# Designing a minibinder against endoribonuclease YbeY

Target sequence: MKIAITGEPPADLSLARRAMQAAARPYRLPRGTAVSLAFVDDSEMRALNRRYRRKDTTTDVLSFGEPWPTETKGRDAAARLEPGPDGVVRLGDVVISGAQAARQARRRRWPLAAELAFLAAHGTLHLLGFDDQTRAGYREMLALGRAAVAIARQQSVKR

Starting binder sequence: MKVRRYREFAIYDSDGQVLLYFRRDGDKLLMYADPDRPDPIEMPPEDLEIILRYYPHFRLVRE

The target was endoribonuclease YbeY from an unclassified member of the Chloroflexota, and the sequence shown may be one domain of it. The binder was a 63-residue minibinder. Every structure and outcome described here came from computational prediction, and none was measured.

The site was mainly helical. Target residues Ala143, Leu144, Ala147, Ala150 and Ile151 formed a nonpolar strip, bordered by the charged Arg139, Glu140, Arg146 and Arg153 and the polar Gln154. The target's Arg25, Pro26, Tyr27 and Phe130 extended this surface. The starting binder covered the Ala150 end of the strip with its strands and the Ala143 end with its helix, while its loops reached the surrounding polar groups.

In each round, a script made one or more substitutions in the parent sequence, meaning the best design up to that point, and the variant was compared with that parent. All substitutions were in the binder.

## The Arg25 edge and the nonpolar strip

Round 1 made the loop substitution D13Y, which performed about the same as the parent sequence in silico. The binder's Asp13 had formed a salt bridge with target Arg25, and Tyr13 packed against that arginine instead. An aromatic ring can lie along an arginine side chain, so one favorable interaction may simply have replaced another. Asp13 was retained.

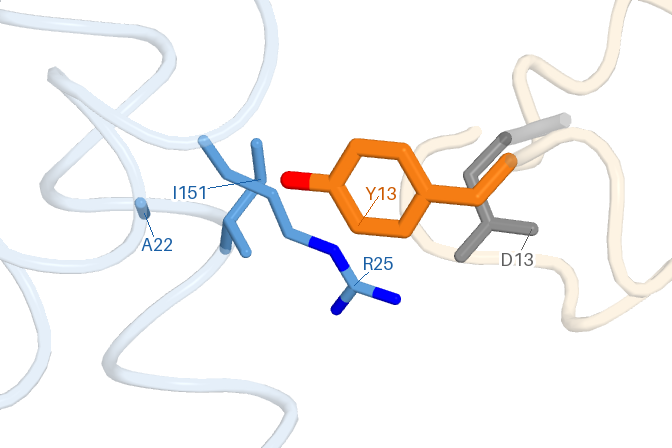
D13Y is shown with the old side chain in gray, the new one in orange, and target residues Ala22, Arg25 and Ile151 in blue. Only one of the repeated predictions is pictured each time, with dashes for its possible hydrogen bonds; the text follows the consensus of the predictions, so the two can differ.

Round 2 introduced I51E into the binder's helix, and the variant underperformed in silico. Ile51 had rested against target Ala143, whereas the glutamate could not be placed reliably. An alanine methyl group offers a carboxylate nothing in return for the water it must shed, which probably made a charge costly here. The substitution was dropped.

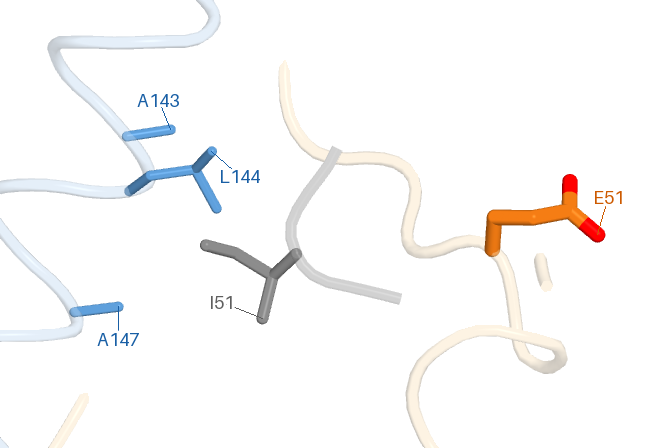
I51E is shown near target Ala143, Leu144 and Ala147, with the variant laid onto the earlier design's pose.

In round 3, I41F on the binder's fourth strand was predicted to stabilize the complex. Ile41 had packed only against target Arg146. Phe41 kept that contact and also reached the target's Trp110, Val149 and Ala150. The larger, flat side chain appeared to cover nonpolar surface that isoleucine had left unused. Because it was the only substitution, the gain could be assigned to it, and the variant became the parent sequence.

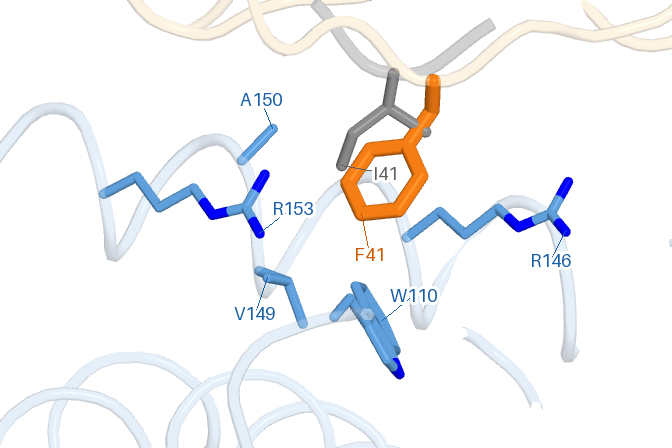
I41F is shown among target residues Trp110, Arg146, Val149, Ala150 and Arg153.

## Strand and helix contacts along the strip

Round 4 combined L19F and L20V on the second strand with I50L in the helix, and it underperformed by a wide margin in silico. In the parent, Leu19 had contacted target Ile151, Leu20 had contacted Ala150 and Ile151, and Ile50 had lain against Arg139, Glu140, Ala143 and Leu144. No dependable arrangement emerged for the variant. All the replacements were hydrophobic, which suggested that size and branching mattered as well as nonpolar character, although the loss could not be traced to any one of them. None was kept.

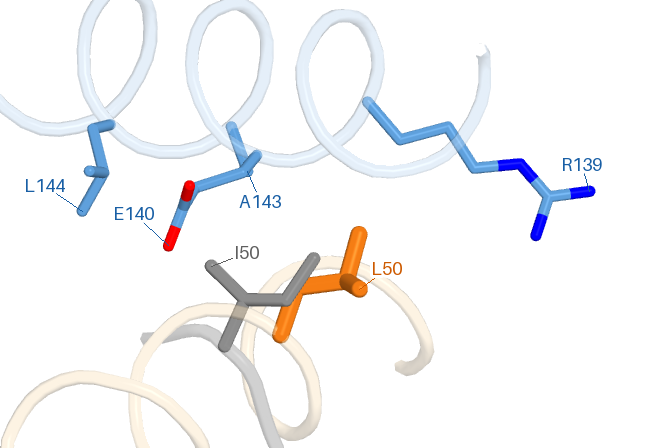
I50L is shown beside target Arg139, Glu140, Ala143 and Leu144.

Round 5 paired M31W on the third strand with R37Q in a loop, a combination predicted to destabilize the complex. Met31 had packed against target Arg146 and Ala147, and Arg37 against target Val157. The positions of the new side chains were uncertain. A rigid indole may have been too bulky for a space that suited flexible methionine, but removing the arginine could also have contributed. The parent sequence stood.

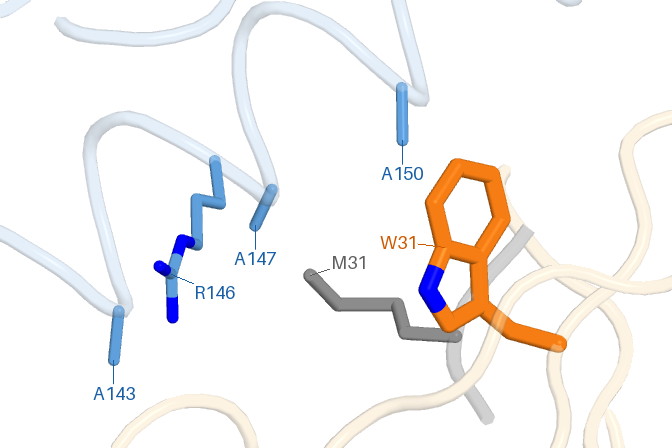
M31W is shown with target Ala143, Arg146, Ala147 and Ala150.

With F41Y and E46V, the variant of round 6 underperformed in silico. Phe41 had occupied the target patch of Trp110, Arg146, Val149 and Ala150, while Glu46 in the binder's helix had only grazed target Arg139. The model gave no trustworthy contacts for either replacement. Tyrosine's hydroxyl may have fitted poorly in a largely nonpolar patch. Equally, valine removed a negative charge near an arginine and is generally less suited to helices. Both substitutions were discarded.

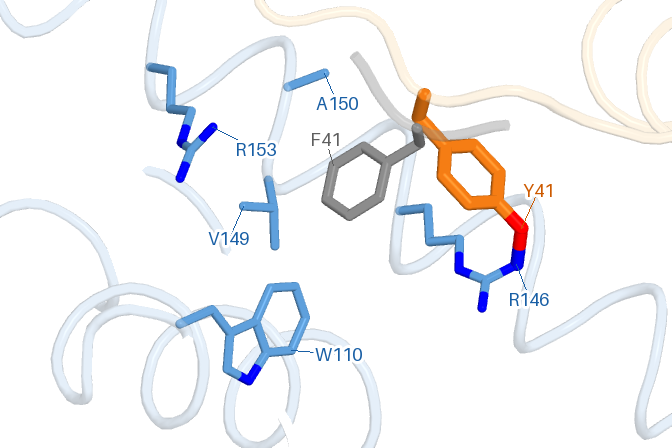
F41Y is shown against target Trp110, Arg146, Val149, Ala150 and Arg153.

Round 7 brought together D13N, I51L and Y55R, which were predicted to destabilize the complex severely. Asp13 had paired with target Arg25, Ile51 had touched target Ala143, and the loop residue Tyr55 had lain against target Pro26. How the variant would sit was unresolved. Asparagine could not preserve the salt bridge, but round 1 had shown that this bridge was replaceable. Suspicion therefore also fell on the altered branching at position 51 and the exchange of a ring for a positive charge at 55. The parent was unchanged.

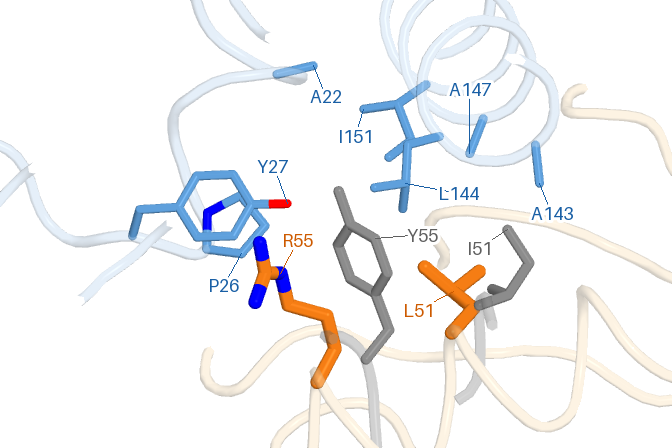
Y55R and I51L are shown near target Pro26, Tyr27, Ala143, Leu144 and Ile151, with the variant overlaid on the earlier design's pose.

Round 8 tested L20V, F41Y and I51Y, and the variant roughly matched the parent sequence in silico. The binder shifted on the target. Val20 kept target Ile151 but lost Ala150, Tyr41 retained only Ala150 from the phenylalanine's patch, and Tyr51 met Ala147 where isoleucine had met Ala143.

Unchanged binder residues found new partners too. Leu19 moved from target Ile151 to Arg25, Met31 left Arg146 and gained packing with Ile151 and a backbone hydrogen bond to Gln154, and Ala33 lost Ala150. The new contacts plausibly offset the lost ones. L20V and F41Y had each appeared in an underperforming variant, so their effects seemed to depend on what accompanied them. With no predicted advantage, this set was not carried forward.

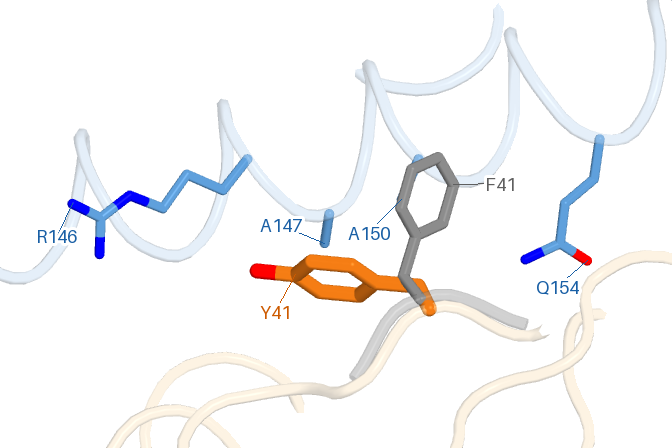
F41Y is shown near target Arg146, Ala147, Ala150 and Gln154, with the old binder laid onto the new pose.

## The surface around target Tyr27, Arg139 and Glu140

In round 9, the single helix substitution Y54K was predicted to destabilize the complex greatly. Tyr54 had packed against the target's Tyr27, Phe130, Glu140 and Leu144 and had hydrogen-bonded to Glu140. Lysine might in principle have paired with that glutamate, but it took up no well-defined position. The likely lesson was that a complementary charge could not replace a broad ring lying among aromatic and aliphatic neighbors. Tyr54 stayed.

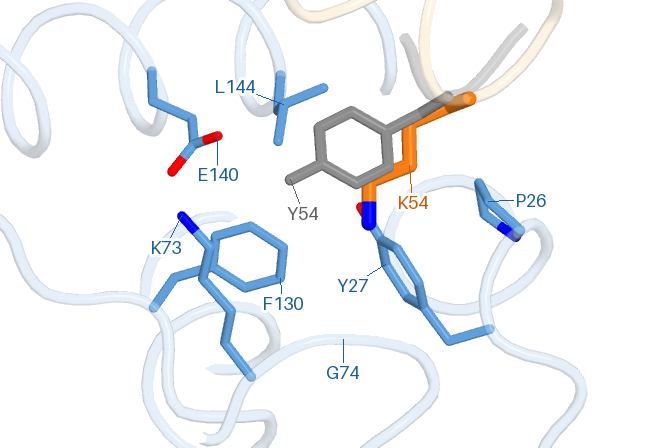
Y54K is shown with target Tyr27, Lys73, Phe130, Glu140 and Leu144, the variant having been laid onto the earlier design's pose.

Round 10 made R37W, D47Q and I50D, and the result fell far short of the parent in silico. Arg37 had contacted target Val157, Asp47 had formed a salt bridge with target Arg139, and Ile50 had packed across Arg139, Glu140, Ala143 and Leu144. The variant could not be positioned with confidence. Aspartate at position 50 would have brought a charge to the nonpolar strip, much as in round 2, while glutamine at 47 removed a charge that had a partner. Either could have been costly, as could the tryptophan, and the set was rejected.

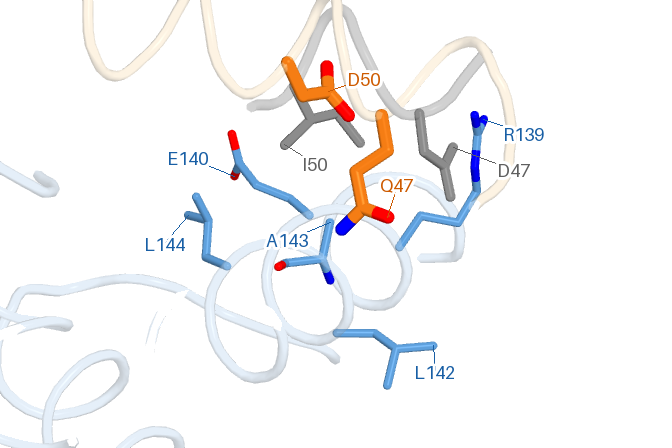
D47Q and I50D are shown by target Arg139, Glu140, Ala143 and Leu144, with the variant superimposed on the earlier design's pose.

Round 11 combined L19N, L20M and Y54I, with a large predicted destabilization. Both binder leucines had packed against target Ile151, and Tyr54 had engaged the patch around target Tyr27 and Phe130. The new contacts could not be established. Asparagine made a packing position polar, and isoleucine had neither the ring of tyrosine nor its hydroxyl for target Glu140. The variant may thus have weakened both ends of the interface, and it was set aside.

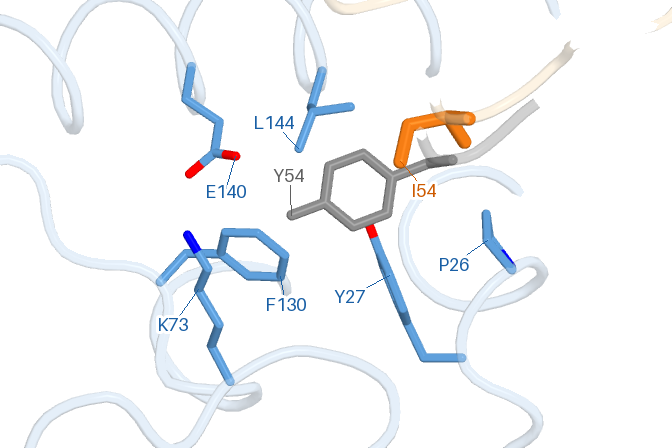
Y54I is shown among target Pro26, Tyr27, Phe130, Glu140 and Leu144.

The substitutions of round 12, A33G, Y54D and E63K, underperformed in silico. The loop residue Ala33 had packed against target Ala150, Arg153 and Gln154, whereas the terminal Glu63 had made no consistent contact. The variant's placement was unreliable. Aspartate at position 54 removed the ring and would have faced the like-charged target Glu140, making it a reasonable suspect, though its effect was not isolated. The parent sequence was retained.

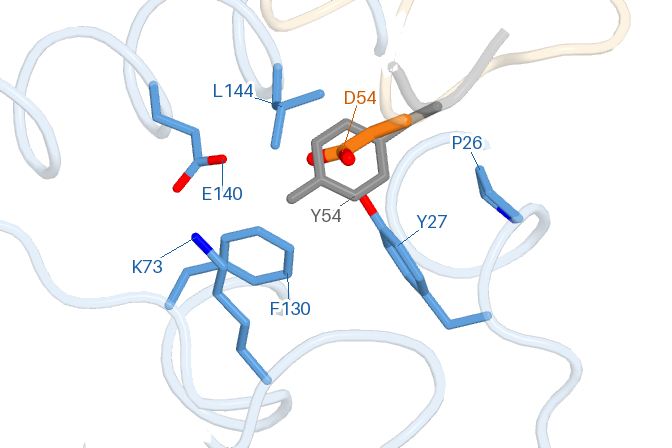
Y54D is shown with target Tyr27, Lys73, Phe130, Glu140 and Leu144.

Round 13 introduced D13E, L20F and Y54I, and the variant underperformed heavily in silico. Glutamate preserved the charge that had paired with target Arg25, while phenylalanine added bulk where Leu20 had met target Ala150 and Ile151. No clear binding geometry was obtained. Loss of the Tyr54 ring and its hydrogen bond was a plausible cause, consistent with round 9, but crowding at position 20 could not be excluded. Nothing was carried forward.

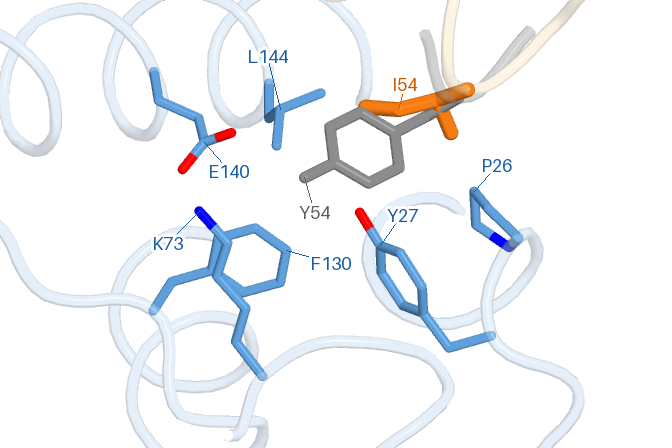
Y54I is shown near target Tyr27, Phe130, Glu140 and Leu144, with the variant placed on the earlier design's pose.

## The binder's loops and the polar rim

In round 14, the loop substitutions Q17N, A33G and P44D were predicted to stabilize the complex greatly. Position 17 had no lasting target contact before or after. Gly33 gave up alanine's packing against target Ala150, Arg153 and Gln154 and made a backbone hydrogen bond to Gln154. Asp44 brushed target Arg139, where Pro44 had made no stable contact. Elsewhere, the binder's Asp39 gained a backbone hydrogen bond to target Arg153, and its Glu46 gained a salt bridge with Arg139.

Glycine may have let its loop settle closer to the target, and replacing proline with an acidic residue may have helped the start of the helix engage Arg139. The credit belonged to the set, particularly since A33G had also been present in round 12. This variant became the parent sequence.

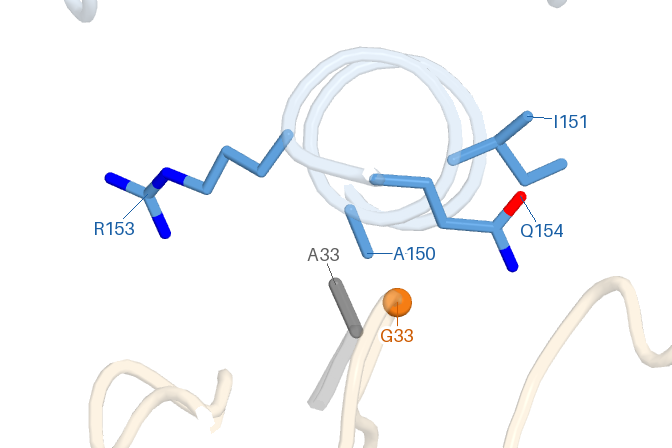
A33G is shown beside target Ala150, Ile151, Arg153 and Gln154.

Round 15 added V18M in a loop and V61L on the fifth strand, and it outperformed the new parent in silico. Met18 made the same backbone hydrogen bond to target Gln154 as Val18 had, and neither residue at position 61 engaged the target steadily. The contacts did not explain the gain. Both substitutions entered the parent sequence.

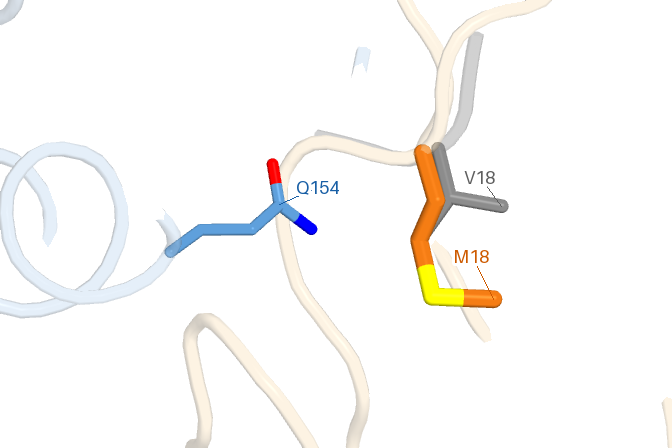
V18M is shown next to target Gln154.

Round 16 applied L20Y, R37E and I50L, which were predicted to destabilize the complex sharply. In this parent, Leu20 had packed against target Ala147 and Ile151, Arg37 had lightly touched Arg153 and Gln155, and Ile50 had covered Arg139, Glu140, Ala143 and Leu144. The variant's contacts remained uncertain. A larger, more polar ring at position 20 or different branching at 50 may have disturbed the fit, and the charge reversal at 37 could also have mattered. As in round 4, I50L was not tested alone. The substitutions were not adopted.

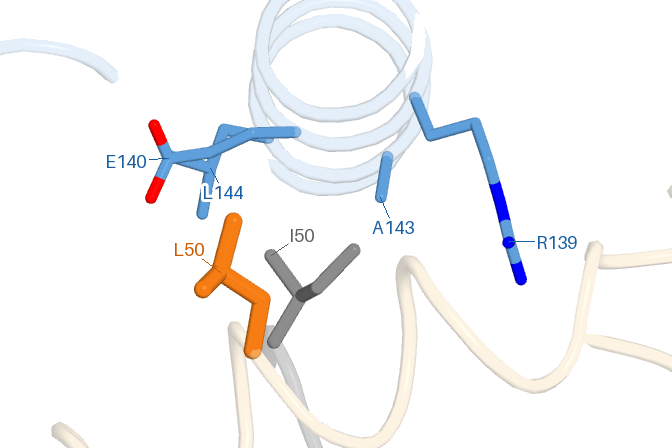
I50L is shown with target Arg139, Glu140, Ala143 and Leu144, the variant having been overlaid on the earlier design's pose.

## The interface as a whole

The best design came from round 15. It carried Q17N, V18M, A33G, I41F, P44D and V61L, far outperformed the starting binder in silico, and had a confidently predicted interface.

Final binder sequence: MKVRRYREFAIYDSDGNMLLYFRRDGDKLLMYGDPDRPDPFEMDPEDLEIILRYYPHFRLLRE

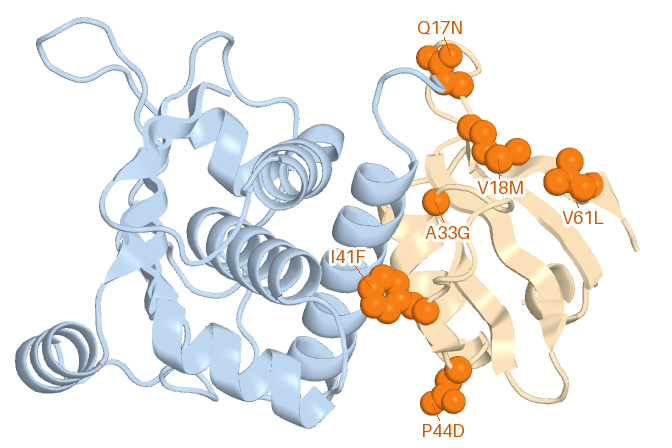
The whole final complex is shown with the target in pale blue, the binder in pale orange, and the side chains that differ from the start as orange spheres.

The predictions favored a binder that covered the target's nonpolar strip with medium-sized hydrophobic side chains: Leu19, Leu20, Met31, Ile50 and Ile51. Aromatic residues flanked this core, and single substitutions gave direct support to Phe41, against target Trp110, Arg146, Val149 and Ala150, and to Tyr54, which packed against target Tyr27, Phe130 and Leu144 and hydrogen-bonded to Glu140. The binder's Tyr55 added packing against target Pro26 and Ile151.

At the rim, the favored design matched the target's charges. Binder Asp13 paired with target Arg25, Asp39 with Arg153, Glu46 and Asp47 with Arg139, and Arg53 with Glu140, although tyrosine was tolerated at position 13. Met18 and Gly33 held target Gln154 through backbone hydrogen bonds.

The predictions argued most directly against lysine in place of Tyr54 and glutamate in place of Ile51, and every variant lacking Tyr54 fared worse. Combined substitutions also cautioned against large rings at binder positions 20 and 31 and against changing Ile50. Overall, they favored closely fitted nonpolar side chains over the strip, aromatic rings at positions 41 and 54, and charges placed where the target offered an opposite charge.